# Mutations in a minibinder against a nucleotidyltransferase domain

The target is a nucleotidyltransferase domain-containing protein from the TACK group.

Target sequence: MDKHIIMDALERRKIHDNLGSYLEKIKMLILKVDPKAEIYLFGSVAEKKHTYSSDVDILVVTKENKLKILNELVKEEFTNFFEIHIKKPEEIGWYKKMAKLIRIF

Starting binder: QEEEKEDAIQLFKIIFTLLKKRFRRFKIKGGGKFLKKFRRIFKSFKGFSFENQVRILKKLYDILKRKYGKKHPSLLRQVRRLMRQVPSLQ

A model of the two together, with the target as the first chain:
């Protein structure tokens, strides 16, 4: 069996089993860049329809340059199993109308 | 123009950071040599036109896909997601 596939599956399970701790770390990294950022969980995890194979969808609402936030998240390796959507406040109409948003902090 | 070049420069740096961490985590053979070539290209990257910066980033993705796509699909997924964050690369 491919070692990298097994390692990815184990890491994905660890993230889902410890999601609150991971979300707290993500929150701290994002708020360091923009203390006024709004951070939401959405997608299958927020709707409780997810499996261990699901990525965790995060919406970050910020006026800051998204690459500054992505830089921090990549340094801590949060981009593998978290799908990060970074939007300005004026760009979130669809999310507010169509998605279930759970505020993380 | 200048903002687009700055985004391309920052994206290149972010991709380098991702590769360094993933190559170390999985102890990928030849990863160090790949990173040295990547770093060498970066020294001149700021001086290229934005159009050439885009071309270089797309070429980098193609090389990564060819070398690592079968054994490291999560790496390719992360790089593609990062590149999508800069719309002018599309």
């Amino acid at each position: 069996m491919d070692k990298h596939i097994i390692m990815d599956a184990l890491e994905r399970r660890k993230i889902h089993d410890n999601l609150g701790s991971y979300l707290e770390k993500i929150k701290m990294l994002i708020l360091k860049v923009d203390p006024k950022a709004e951070i939401y969980l959405f997608g299958s995890v927020a709707e409780k329809k997810h499996t261990y194979s699901s990525d965790v969808d995060i919406l970050v609402v910020t006026k800051e340059n998204k690459l500054k936030i992505l830089n921090e998240l990549v340094k801590e390796e949060f981009t593998n199993f978290f799908e990060i959507h970074i939007k300005k406040p004026e760009e979130i109409g669809w999310y507010k109308k169509m998605a279930k948003l759970i505020r993380i902090f | 123009q200048e903002e687009e070049k700055e985004d391309a420069i920052q994206l290149f740096k972010i991709i380098f950071t991702l590769l360094k961490k993933r190559f170390r985590r999985f102890k990928i053979k030849g990863g160090g040599k790949f990173l040295k070539k990547f770093r060498r290209i970066f020294k001149s990257f700021k001086g290229f036109s934005f159009e050439n910066q885009v071309r270089i980033l797309k070429k980098l993705y193609d090389i990564l896909k060819r070398k690592y796509g079968k054994k490291h699909p999560s790496l390719l997924r992360q790089v593609r997601r990062l590149m999508r964050q800069v719309p002018s690369l599309q």

All structures, and all judgments of whether a mutation strengthens, weakens or preserves binding, are computed rather than measured.

## Contacts around target Asp8 and Asn80

The first candidate combines L18A and R22M in binder helix 1, where Leu18 grazes target Val74 and Thr79, and Arg22 forms a salt bridge with target Asp8. The variant shows a predicted loss in affinity. Met22 only brushes target Asn80, and binder Arg25 takes over the bridge. The smaller Ala18 may leave the interface underfilled. The starting binder remains the working design.

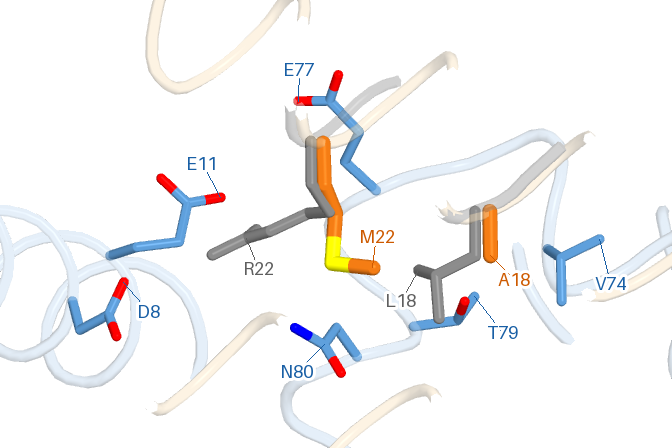
R22M and L18A, with old side chains gray, new ones orange, and target residues, including Asp8, Val74 and Asn80, blue. The close-ups each come from a single predicted structure, whose polar contacts are dashed; the description keeps to bonds found in a majority of the models.

H72Y changes a loop histidine lying against target His4, while S74R replaces a helix 4 serine hydrogen-bonded to target Asp8. The predicted effect is stronger binding, and both mutations are kept. Tyr72 stays against target His4; Arg74 reaches target Asp55, Phe81 and the Asn80 backbone. Its salt bridge to the aspartate plausibly outweighs repulsion from nearby target Arg12, although either mutation could supply the gain.

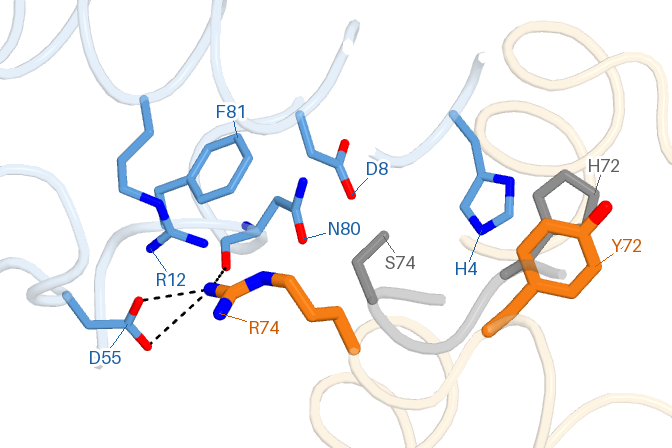
S74R and H72Y with target His4, Asp8, Arg12, Asp55, Asn80 and Phe81.

Next come K21H and Q78T. Lys21 in helix 1 rests on target Lys75 and Glu77, bonding to the former's backbone; Gln78 in helix 4 bonds to target Thr79 and lies against Asn80. The modelled interaction is severely undermined. His21 retains only packing against target Lys75, and Thr78 only a hydrogen bond to target Asn80. These shorter side chains may cover the surface poorly.

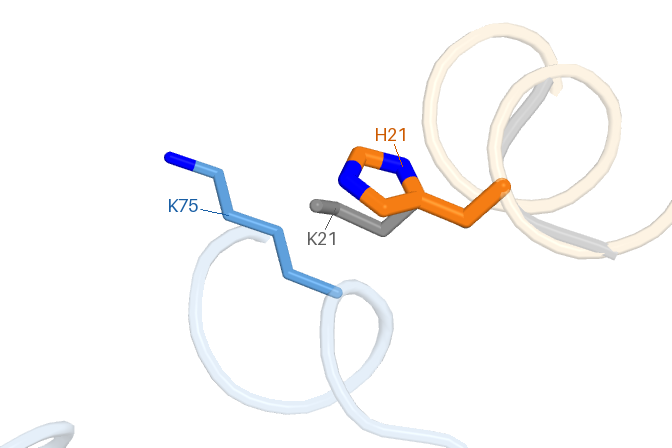
K21H beside target Lys75, with the old binder laid onto the new pose.

K21L changes the same lysine, together with F26Y, whose helix 1 phenylalanine contacts target His4 and Asp8. The change seems to help, and both mutations enter the working design. Leu21 gives up the backbone bond but still covers target Lys75 and Glu77, while Tyr26 adds a hydrogen bond to target Asp8. Preserved packing plus a well-placed hydroxyl could explain the gain.

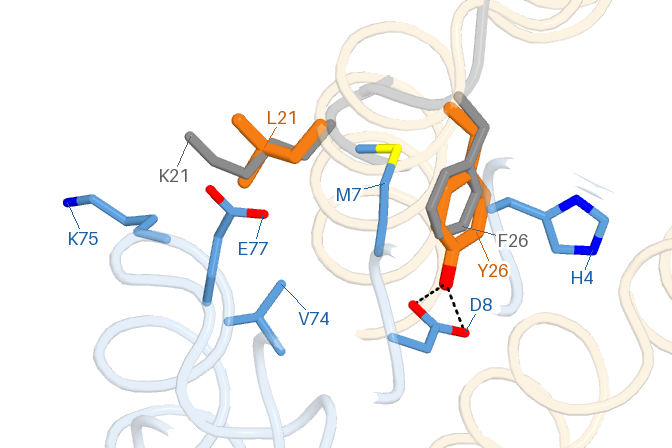
K21L and F26Y near target His4, Asp8, Lys75 and Glu77.

## Helix 1 and the flanking contacts

I14T alters an isoleucine seated on target Leu67, Asn71 and Val74; R22T removes an arginine now paired with target Glu11 and Glu77. Computed affinity falls. Thr14 hydrogen-bonds to target Asn71 but leaves Leu67, and Thr22 has no lasting partner. A polar bond may be poor compensation for lost hydrophobic coverage.

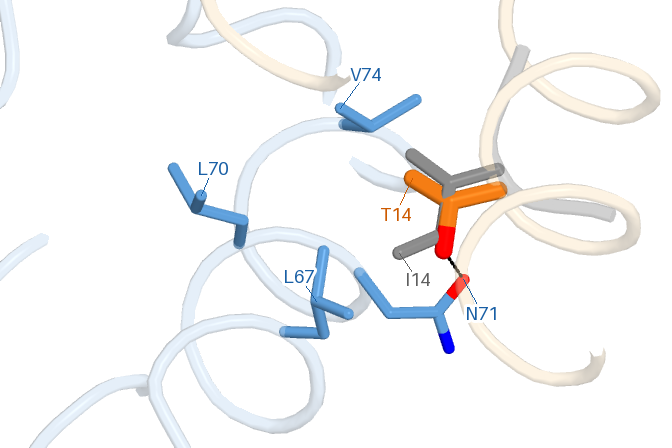
I14T with target Leu67, Leu70, Asn71 and Val74.

L11H and Y72R replace a leucine that skims target Leu67 and the loop tyrosine against target His4. Binding is expected to become much weaker. His11 makes no stable contact, Arg72 scarcely reaches target His4, and binder Lys71 loses its hold on that histidine. Disruption of this site may be responsible, as may the loss of a hydrophobic residue at position 11.

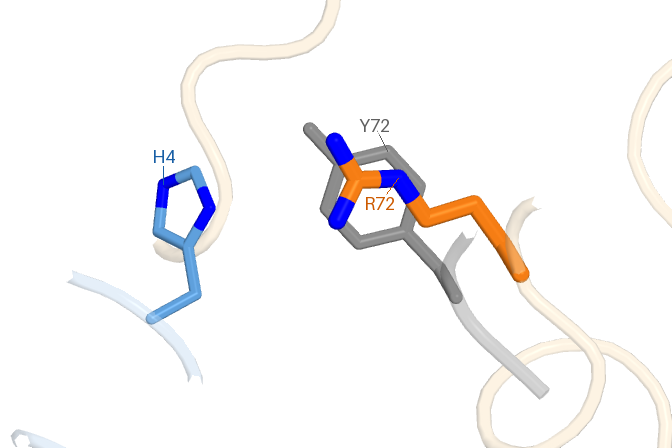
Y72R beside target His4.

R22L removes the bridges to target Glu11 and Glu77, while R81A removes those from helix 4 to target Asp55 and Glu83. The predicted interaction is essentially undisturbed, and the working design stands. Neither new residue holds a target contact, but binder Leu18, Arg25 and Tyr26 gain contacts with target Val74, Asp8 and Met7, respectively. These may compensate, or the bridges may contribute little.

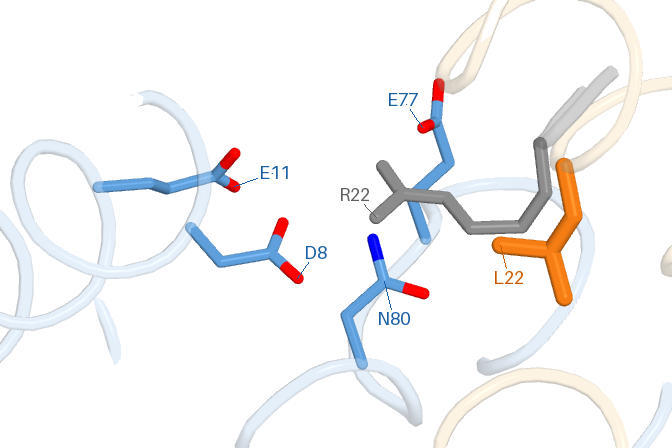
R22L with target Asp8, Glu11, Glu77 and Asn80.

L18Y enlarges a leucine just within reach of target Val74, Thr79 and Asn80; R25T replaces an arginine lying on target Met7 and bridging to Glu11. The change seems to do little and is not kept. Tyr18 settles against target Val74 and bonds to Asn80, and Thr25 bonds to target Glu77. Binder Gln78 loses target Asn80, suggesting an exchange of contacts without net benefit.

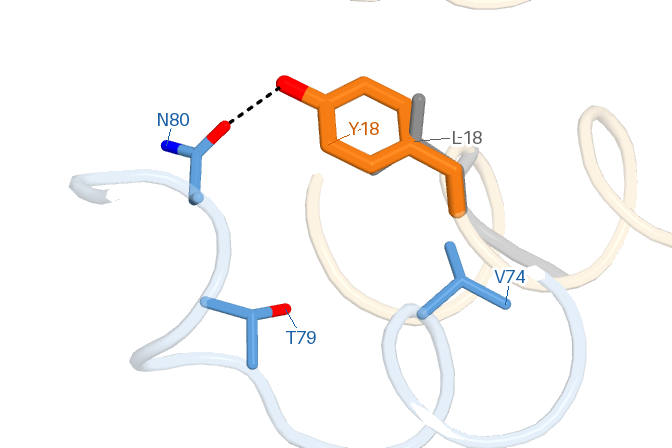
L18Y with target Val74, Thr79 and Asn80.

## The edges at target His4 and Leu67

L11E places a charge where leucine grazes target Leu67. It comes with K71L in helix 3, where lysine rests on target His4 and bonds to it through the binder backbone. This candidate shows a large predicted loss in affinity. Glu11 now lies against target Leu67, while Leu71 loses target His4 and only brushes Asp2. Both an acid against a nonpolar surface and the lost backbone bond are plausible costs.

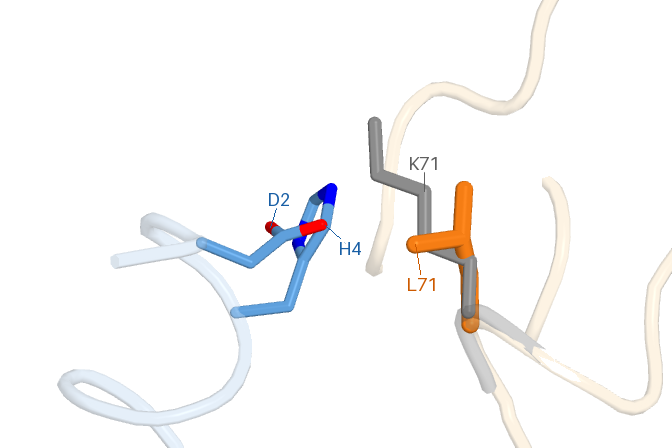
K71L with target Asp2 and His4.

T17V changes a helix 1 threonine against target Val74 and Lys75, and Y26L replaces the tyrosine contacting target His4 and Asp8. The likely effect, as modelled, is weaker binding. Val17 preserves its packing. Leu26 stays on target His4, adding a backbone bond, but loses target Asp8 altogether, which may account for the decline.

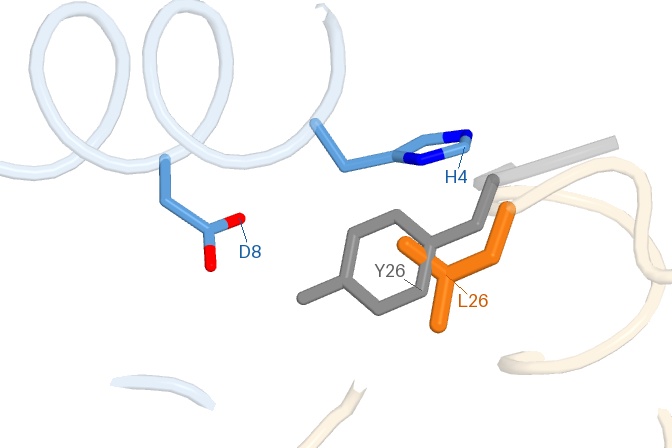
Y26L with target His4 and Asp8.

Q10H alters a helix 1 glutamine resting on target Leu67, while Y26F removes the hydroxyl bonded to target Asp8. The computed interaction is greatly weakened. His10 contacts target Leu67 and Lys68, and Phe26 keeps the ring packing without the hydrogen bond. This again suggests that the hydroxyl matters, although His10 may share responsibility.

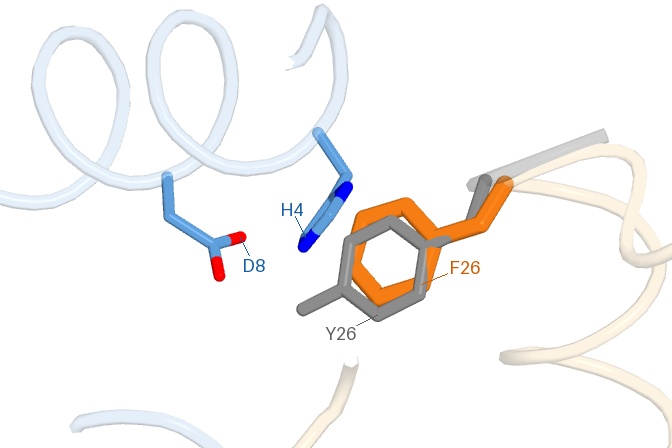
Y26F with target His4 and Asp8.

## The joint face of helices 1 and 4

L18F enlarges the leucine near target Val74, Thr79 and Asn80, and Q78L replaces a glutamine bonded to target Asn80 and the Thr79 backbone. The pair appears to help and joins the working design. Phe18 still touches the target only lightly, and Leu78 lies against target Asn80 without hydrogen bonds. Binder Arg22 regains target Asp8, but the contacts offer no clear explanation; better hydrophobic packing within the binder is one possibility.

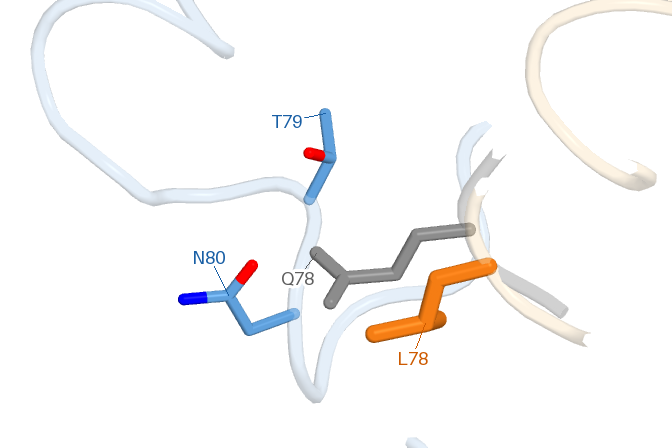
Q78L with target Thr79 and Asn80.

R25D reverses a charge now paired with target Glu11 and Glu77, while V86F enlarges a loop valine on target Leu67. Predicted affinity drops sharply. Phe86 spreads across target Lys66, Leu67 and Leu70, but Asp25 loses the bridges and sits close to target Glu77. Because threonine was tolerated here alongside L18Y, repulsion is a likelier cause than losing arginine, though crowding by Phe86 is also possible.

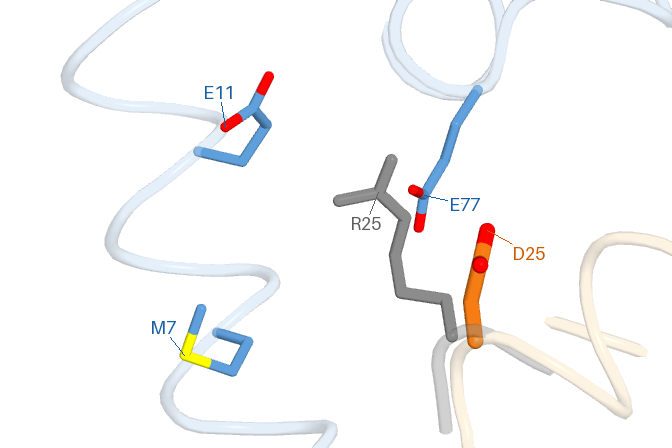
R25D with target Met7, Glu11 and Glu77.

R74K and L78M replace the arginine contacting target Asp55, Asn80 and Phe81 and the leucine on target Asn80. Binding is expected to weaken. Met78 keeps its contact, whereas Lys74 loses the bridge to target Asp55 yet remains near target Arg12. The shorter lysine may therefore incur the repulsion without the offsetting attraction.

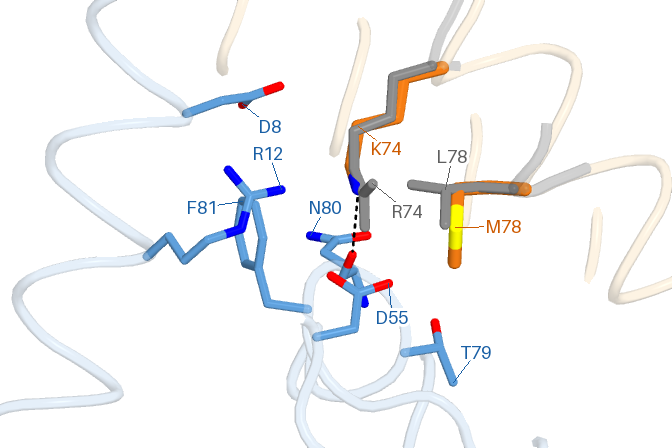
R74K and L78M near target Arg12, Asp55, Asn80 and Phe81.

T17I changes the threonine on target Val74 and Lys75, and K71Q the lysine at target His4. The modelled interaction is largely unaffected, and neither mutation is retained. Ile17 keeps the same partners, while Gln71 loses its packing but preserves the backbone bond. That bond may matter more than the charge at position 71.

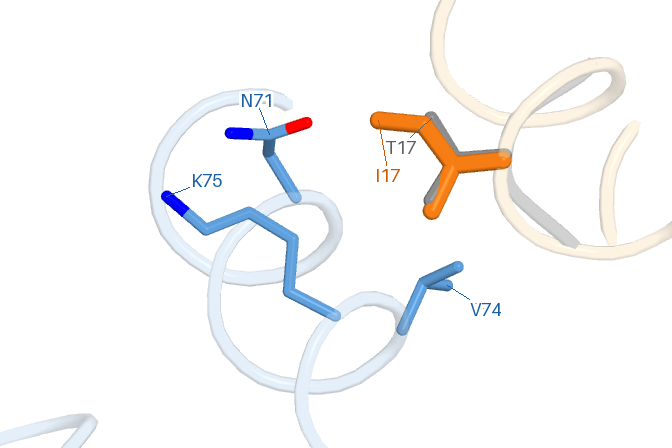
T17I with target Asn71, Val74 and Lys75.

T17D makes that threonine acidic, and Q85D does the same to a helix 4 glutamine contacting target Lys66, Leu70 and the Ile84 backbone. The change seems to hurt badly. Asp17 only grazes target Asn71 and Val74, Asp85 keeps just its backbone bond to target Lys66, and binder Arg22 loses its salt bridges. Short, charged side chains probably suit these partly nonpolar sites poorly.

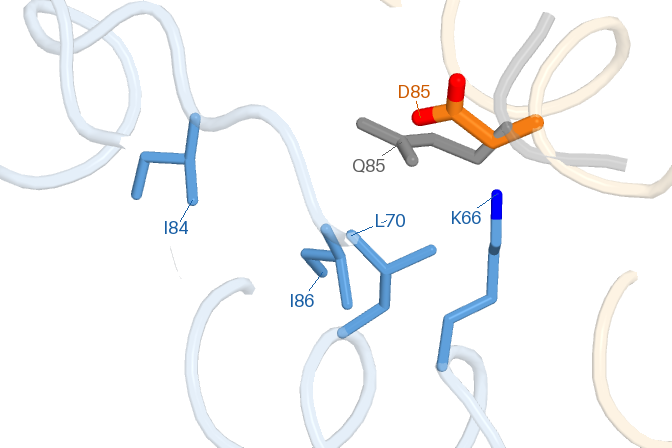
Q85D with target Lys66, Leu70, Ile84 and Ile86.

## The whole interface

The best design carries L18F, K21L, F26Y, H72Y, S74R and Q78L, and is predicted to bind far better than the starting binder, with a confidently modelled interface.

Final binder: QEEEKEDAIQLFKIIFTFLKLRFRRYKIKGGGKFLKKFRRIFKSFKGFSFENQVRILKKLYDILKRKYGKKYPRLLRLVRRLMRQVPSLQ

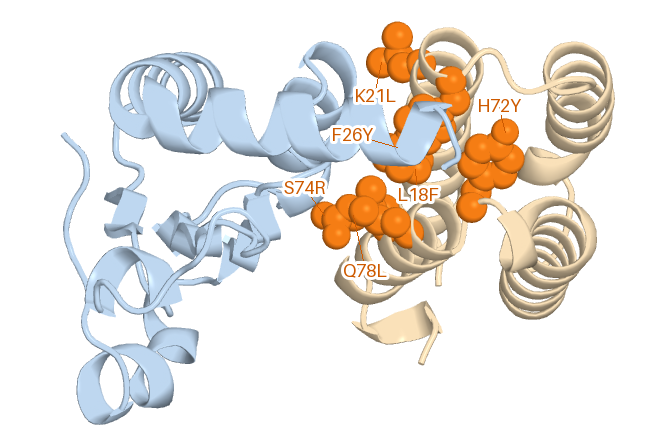
The final complex, with the target pale blue, the binder pale orange, and side chains that differ from the start as orange spheres.

Because every candidate pairs mutations, preferences at single positions are inferences. The predictions favor uncharged packing across target Leu67, Leu70 and Val74, supplied by binder Ile14, threonine or isoleucine at 17, Leu82, Gln85 and Val86. They also favor leucine at binder positions 11, 21 and 78, and a bulky hydrophobic residue at 18.

Around this patch, the favored binder contacts are specific: Tyr26 bonding to target Asp8, Tyr72 and the backbone of residue 71 holding target His4, and Arg74 reaching target Asp55. Not every salt bridge appears necessary, since binder Arg22 and Arg81 can be removed together at little predicted cost.

The predictions disfavor acids at binder positions 11, 17, 25 and 85, where they meet nonpolar or acidic target surface. They also disfavor threonine at 14 or 78, where it offers a hydrogen bond at the expense of packing.